Q: The target is a GNAT superfamily N-acetyltransferase from Actinomycetes: MSTNDVVIRRANTSDASAVAEVWLRSYTAALPTVRRAHADEQVRDWFLHVVVPSRETWVATVAGSVVGVMVLDGDHLDQLYLDPSWRGRTIGDRFVALAKERRPGGLELWTFQVNGPAQRFYGRHGFVAVERTDGSGNEEREPDVRYVWRPEPGGLRDDRRG

The starting binder is a nanobody: QLQLVESGGGLVQPGGSLRLSCAASGFTFSDSDMAWVRQPHGKGLEYIATIADNGNFKWYSDSVKGRFTISRDNAKNTLYLQMNSLKPEDTAMYYCAKTTSSSIPHWRLAYKGQGTQVTVSS

Modelled complex:
């Protein structure tokens, strides 16, 4: 089985626990200095009762095991997290390609300013930083940055419409 | 035009109750997670209660859990906060807030209203 054995599919209810665990591991590894506003069990409950049932949620699986999650909510790329041991294997690239396909009119997202790797990743995929904050408006009170992606010519041009 | 208009604040004695309301317009209310945040004079914003768009998940800060109840009526585009057993430390400006879907559980304030003052004093 090659690296093409990664399957990206819609999440279902039975995925909720595995998705939450990938999120928790990935967040802890990527953001060790950011205090979370919610306990682990609140994160698990949120995925089970809100995200998987009512948000467009995609999972990446390898041999049936969930190794990544992407959540879309409206035009917002709400979550993109990979198991730390599966980073750097193009799964994130495939998720972003899928997000653009699902939202051909554009995407936006927020990430913490301390998350250099995420900022470089989104920049490589054509997202542009448009707003930086001191964090006073988020639960973690951690400085964040808003990124925006707009489609290429032949779709709407983002900077000419205002 | 997006608007959030809070009402129901006022002066109340310790142990009293108030019910705050927030009329929402200019966006699809039933698709949005909502929150009540408060700001005591001279202090930062504090998230005190949140509710999912479908109403099936609610969260409360430890400072208000058991005393405050968040609810929503998606047919009326209205968010509510029932505040019971009020204490002097609940004195603050209270804001209705639309949260962005920017992260779970990284809720961030997208818009907040003008606020309604709650003062708990003898």
């Amino acid at each position: 089985m090659s690296t093409n054995d990664v399957v990206i599919r819609r999440a279902n209810t039975s995925d909720a626990s595995a998705v939450a665990e990938v999120w928790l591991r990935s967040y802890t590894a990527a953001l060790p200095t950011v205090r979370r506003a919610h306990a682990d069990e609140q994160v698990r409950d949120w995925f089970l009762h809100v995200v998987v049932p009512s948000r467009e949620t995609w999972v990446a699986t390898v041999a049936g095991s969930v190794v990544g999650v992407m959540v879309l909510d409206g035009d917002h790329l709400d979550q993109l997290y990979l198991d730390p041991s599966w980073r750097g294997r193009t799964i994130g690239d495939r998720f972003v390609a899928l997000a653009k396909e699902r939202r051909p009119g554009g995407l936006e997202l927020w990430t913490f300013q301390v998350n250099g790797p995420a900022q470089r990743f989104y920049g490589r995929h054509g997202f542009v930083a448009v707003e930086r904050t001191d964090g006073s408006g988020n639960e973690e009170r951690e400085p964040d940055v808003r990124y925006v992606w707009r489609p290429e010519p032949g779709g709407l041009r983002d900077d000419r419409r205002g | 035009q997006l608007q959030l208009v809070e009402s129901g604040g006022g002066l109340v004695q310790p142990g009293g109750s108030l019910r705050l309301s927030c009329a929402a317009s200019g966006f699809t209310f039933s698709d949005s997670d909502m929150a009540w945040v408060r700001q005591p004079h001279g202090k930062g914003l504090e998230y005190i209660a949140t509710i999912a768009d479908n109403g099936n998940f609610k969260w409360y800060s430890d400072s208000v859990k058991g005393r405050f109840t968040i609810s929503r009526d998606n047919a009326k585009n209205t968010l509510y906060l029932q505040m019971n057993s009020l204490k002097p430390e609940d004195t603050a400006m209270y804001y209705c807030a639309k949260t962005t879907s920017s992260s779970i559980p990284h809720w961030r304030l997208a818009y907040k209203g003008q606020g309604t003052q709650v003062t708990v004093s003898s």

Where do they meet?

A: At a site combining the target's helices (W23, W46), strands (D78, Q79, W110, F112) and loops (H38, R55, G137 to R141). Binder residues 101 to 109 supply much of the interface. Numbering is sequential along each chain, with no antibody scheme. All structures and binding outcomes here are computed, not measured.

Q: Each trial is compared with the parent, the best design so far. What does I104V/R108Y do?

A: It is predicted to bind more weakly. In the parent, I104 rests against target W46, while R108 lies on target W110 and forms a salt bridge with D144. Tyrosine cannot keep that charge pairing, a possible cause, but the variant has no reliable placement and neither mutation is isolated.

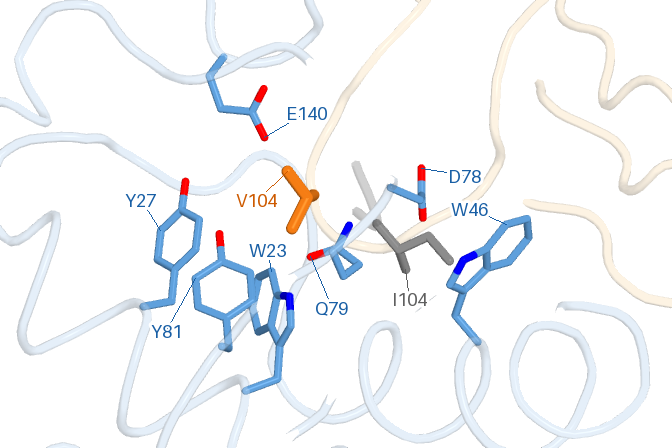
I104V overlaid on the parent's pose near target W46 and Q79, with the old side chain gray, the new one orange and target residues blue. Dashes in these pictures mark polar contacts in a single prediction; only those that persist from model to model count as bonds in the text.

Q: And S101P/S103R/L109N?

A: Predicted binding is weaker. Proline loses serine's hydrogen bond to target D73, and R103 trades a backbone hydrogen bond with target D78 for contact with F112. N109 keeps the backbone pairing with target G137. The lost bonds may matter, although binder P105 gains one to target H38.

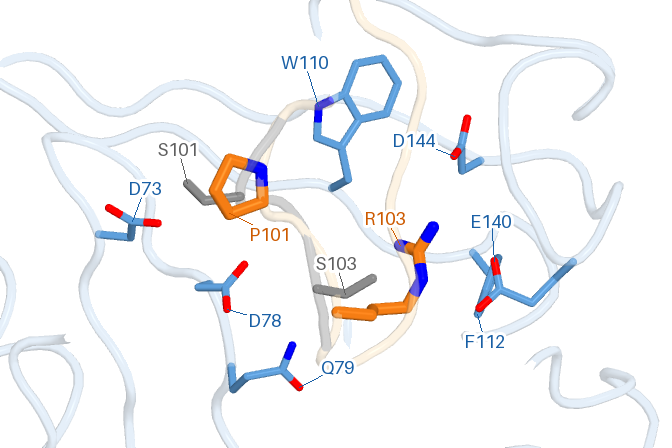
S103R and S101P near target D73, D78 and F112.

Q: What about S101D alone?

A: The predicted effect is negative. The parent's serine hydrogen-bonds to target D73, so aspartate would bring like charges together. Repulsion is only an inference, since the variant's position is uncertain.

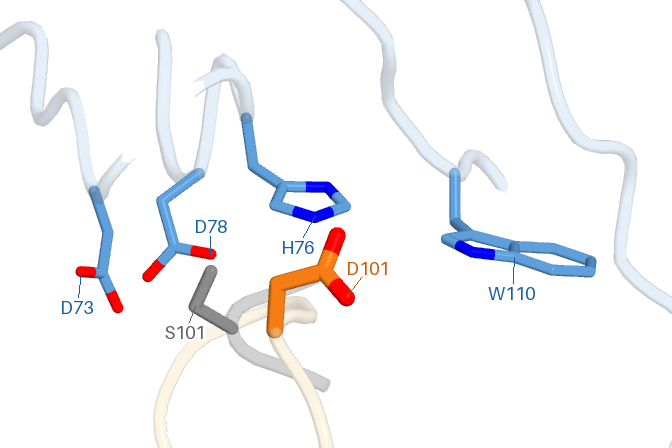
S101D beside target D73, H76 and D78.

Q: How does I104F fare?

A: Predicted binding is about the same, so the parent stays. Phenylalanine keeps contact with target W46 and reaches H38 and Q42, but the backbone hydrogen bond to Q79 disappears. Gain and loss may cancel.

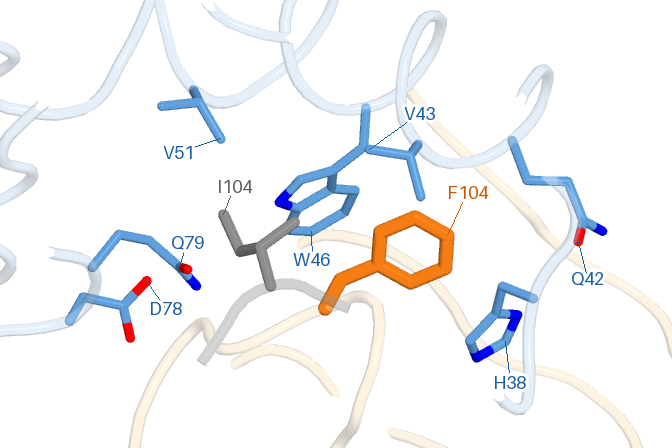
I104F near target H38, Q42 and W46.

Q: What happens with P105S/W107Y?

A: The pair is predicted to be harmless, but brings no gain and is not kept. S105 exchanges proline's contact with target W23 for a backbone hydrogen bond to Q79. Y107 loses target W46 but holds on to E139, suggesting that a smaller ring can serve here.

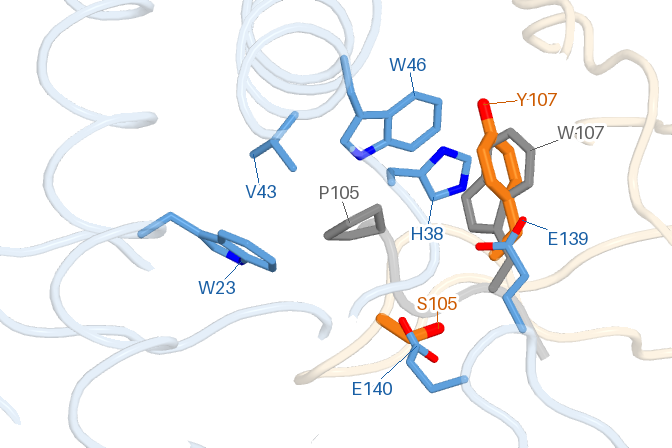
P105S and W107Y with target W23, W46 and E139.

Q: And I104T/R108Y?

A: It is predicted to diminish binding, and no dependable pose emerges. Threonine puts a smaller, polar group where isoleucine meets target W46. Both trials containing R108Y fare worse, which points to the salt bridge with target D144, though both also alter binder position 104.

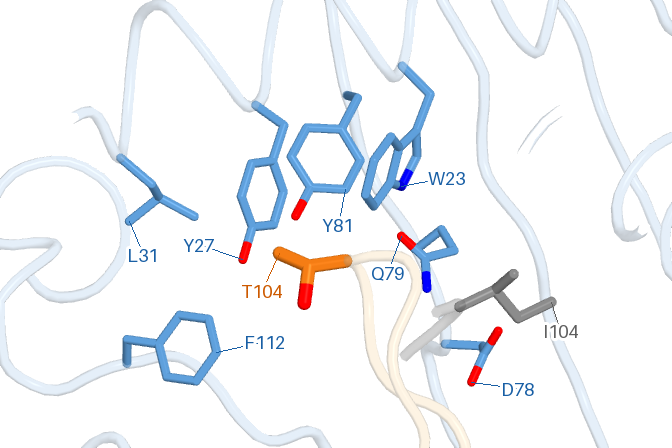
I104T overlaid on the parent's pose near target Y27, Q79 and Y81.

Q: What does D53L/F57I/S101D do?

A: Predicted binding is far weaker. Leucine removes the charge that pairs with target R55, isoleucine replaces a ring lying against target D45, W46 and V50, and S101D is already unfavorable alone. With the new contacts uncertain, the blame cannot be divided.

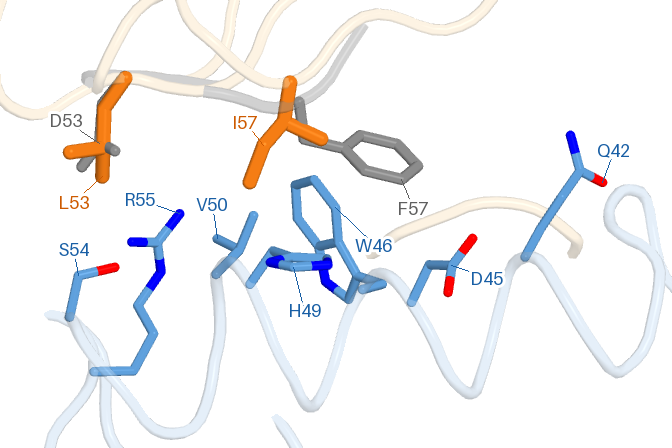
F57I and D53L overlaid on the parent's pose near target W46, V50 and R55.

Q: How about S101T/S103T/L109F?

A: The predicted effect is neutral, and the parent stays. T101 touches target H76 instead of bonding to D73. T103 only grazes target D78 and Q79, and F109 only brushes G137, where both positions had backbone hydrogen bonds. The contacts do not explain why this costs so little.

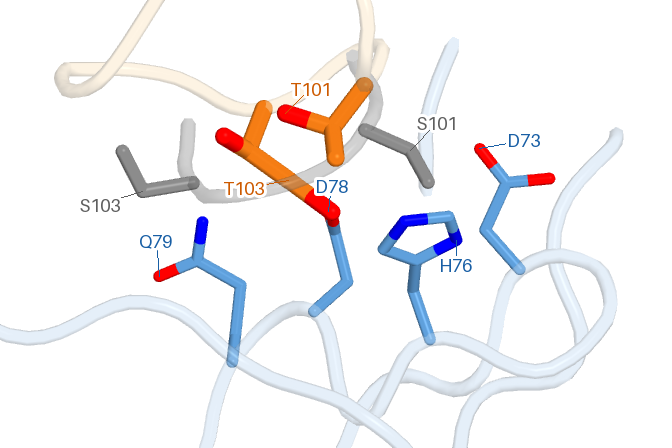
S101T and S103T near target D73, H76 and D78.

Q: And A52R/P105A?

A: It is predicted to bind far more weakly, with no trustworthy placement. The parent's small A52 sits against target W46 and V50, where a long, charged arginine may not fit. P105A also removes the ring that meets target W23, so either could contribute.

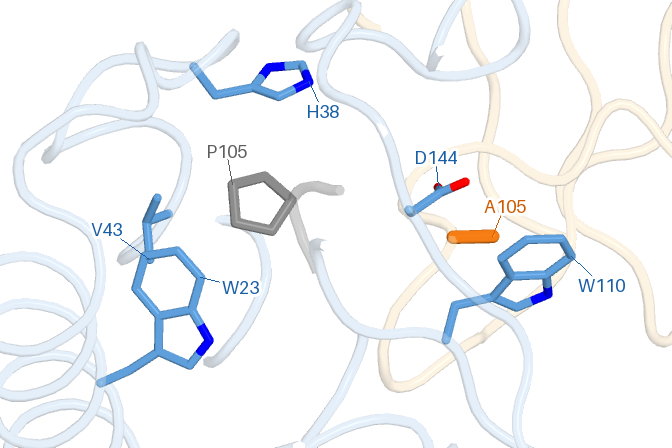
P105A overlaid on the parent's pose near target W23 and H38.

Q: What comes of S103K/P105W?

A: This pair is predicted to be harmful. W105 contacts target H38, Q42, V43 and W46 in place of W23, and binder H106 gains contact with target D144. However, K103 loses the backbone hydrogen bond to target D78 and hardly engages its neighbors. The added bulk apparently does not compensate.

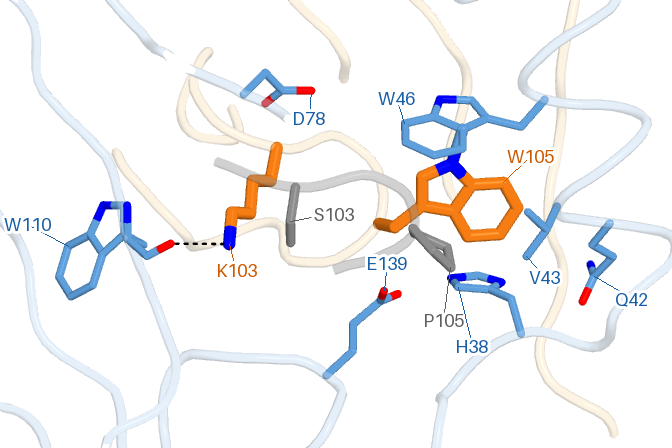
P105W and S103K with target H38, W46 and D78.

Q: What about H106F/W107F?

A: It is predicted to bind more tightly and becomes the parent. H106 had touched target F112 and hydrogen-bonded to E140; F106 instead settles against target H38, V43 and W46. F107 keeps tryptophan's contacts with target W46 and E139 and adds H38. The loop shifts too, with binder P105 moving from target W23 to F112. The largely nonpolar patch around target W46 plausibly suits two phenyl rings, though neither mutation earns the credit alone.

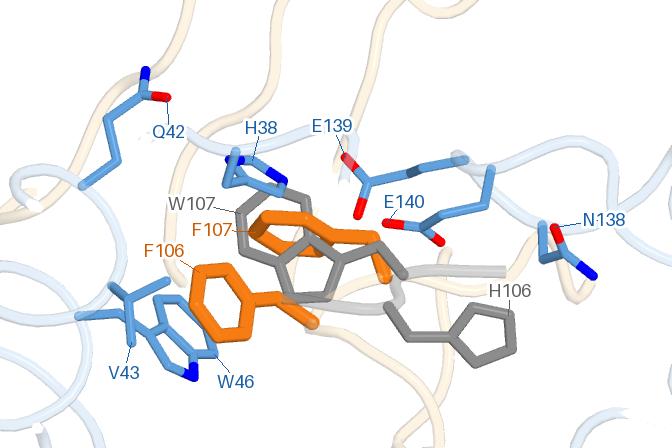
H106F and W107F near target H38, V43, W46 and E139.

Q: On that parent, what does I104G do?

A: Predicted binding is essentially unchanged, so it is not adopted. Here isoleucine contacts target W110, T111, F112, N138 and D144, while glycine makes a backbone hydrogen bond to Q79. Binder S101 and S102 lose bonds to target D73 and D78, but binder S103 and P105 gain packing. The loop seems able to rearrange and do without this side chain.

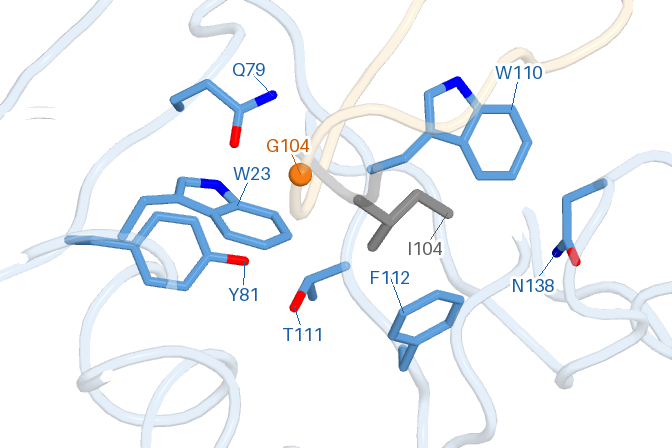
I104G near target Q79, W110 and F112.

Q: And F57H/S103R/F106L?

A: The predicted effect is strongly negative, and the variant cannot be placed reliably. Both phenylalanines lie against target W46 in the parent, while S103 hydrogen-bonds with target D78, Y81 and W110. Every trial with arginine or lysine at 103 fares worse, hinting that a long cation fits poorly, though other mutations always accompany it.

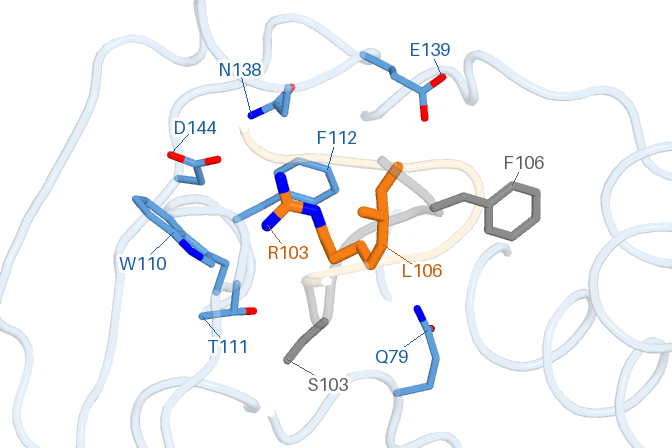
S103R and F106L overlaid on the parent's pose near target Q79, W110 and F112.

Q: How does S103Q/I104G/L109I fare?

A: It is predicted to boost binding, and all three carry forward. Like serine, Q103 bonds with target Y81 and W110; it gives up D78 but adds hydrogen bonds to the target's L77 backbone and Y122. G104 sheds isoleucine's packing, and I109 keeps the backbone pairing with target G137. Binder S101 and S102 again lose their bonds to target D73 and D78. Since I104G alone is neutral, glutamine's longer reach and uncharged amide offer a plausible explanation, but it is not tested separately.

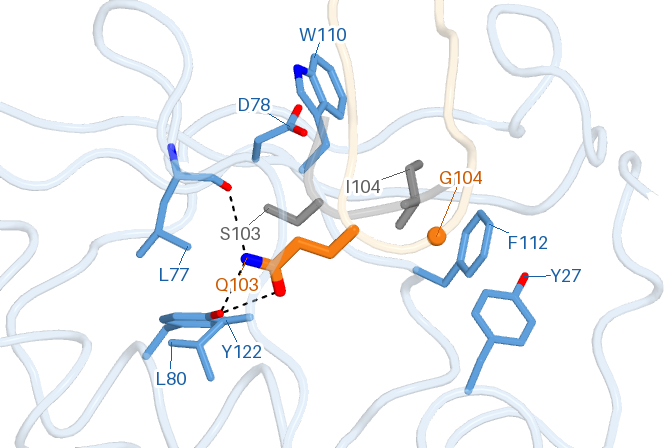
S103Q and I104G with target L77, W110 and Y122.

Q: What does P105S do on this parent?

A: Predicted binding is stronger, and the mutation is kept. Proline had rested on target F112 and N138; serine hydrogen-bonds to E140. Binder G104 gains a backbone hydrogen bond to target Y27, and binder S101 switches from target D78 to R55. A hydroxyl and a freer backbone may both help. The same mutation was neutral alongside W107Y, so its value seems to depend on the surrounding loop.

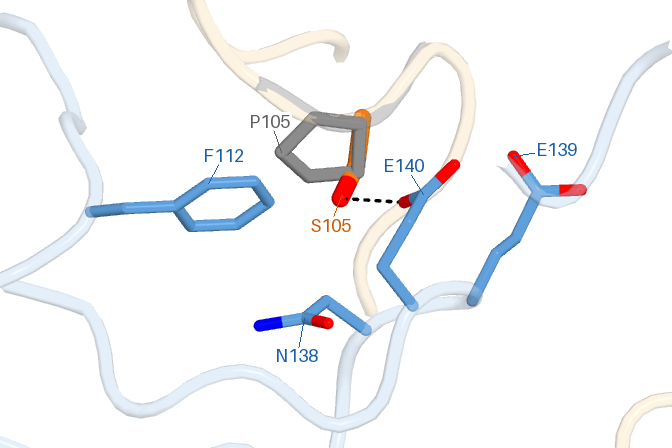
P105S near target F112, N138 and E140.

Q: Which design is best overall?

A: The one carrying S103Q/I104G/P105S/H106F/W107F/L109I, predicted to bind far more tightly than the start, with a confidently modelled interface: QLQLVESGGGLVQPGGSLRLSCAASGFTFSDSDMAWVRQPHGKGLEYIATIADNGNFKWYSDSVKGRFTISRDNAKNTLYLQMNSLKPEDTAMYYCAKTTSSQGSFFRIAYKGQGTQVTVSS

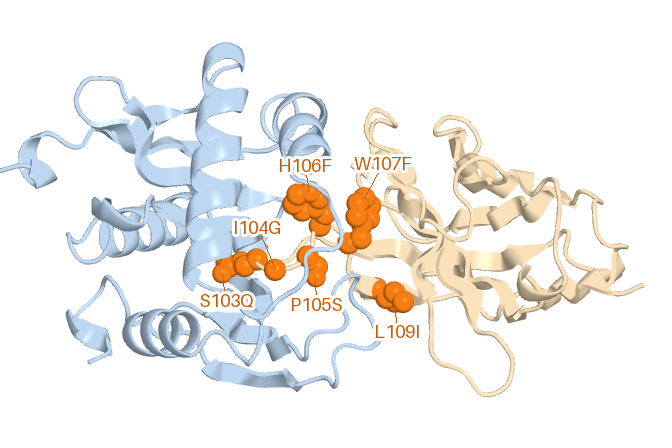
The final complex, with the target pale blue, the binder pale orange and side chains that differ from the start as orange spheres.

Q: So what does this target want from a binder?

A: The predictions favor a loop that is first polar and flexible, then aromatic. Glutamine at 103 reaches target L77 and Y122, glycine at 104 offers its backbone to target Y27, and serine at 105 bonds to target E140. Phenylalanine at 106 covers target W23, H38, V43 and W46, while F107 and I109 pair their backbones with target E139 and G137.

Around that loop, they favor keeping binder D33 and D53 opposite target R55, R108 opposite target D144, a small residue at 52 and phenylalanine at 57. They argue against aspartate at 101 and, less certainly because the evidence comes from combined mutations, against a positive charge at 52 or 103 and the loss of those salt bridges.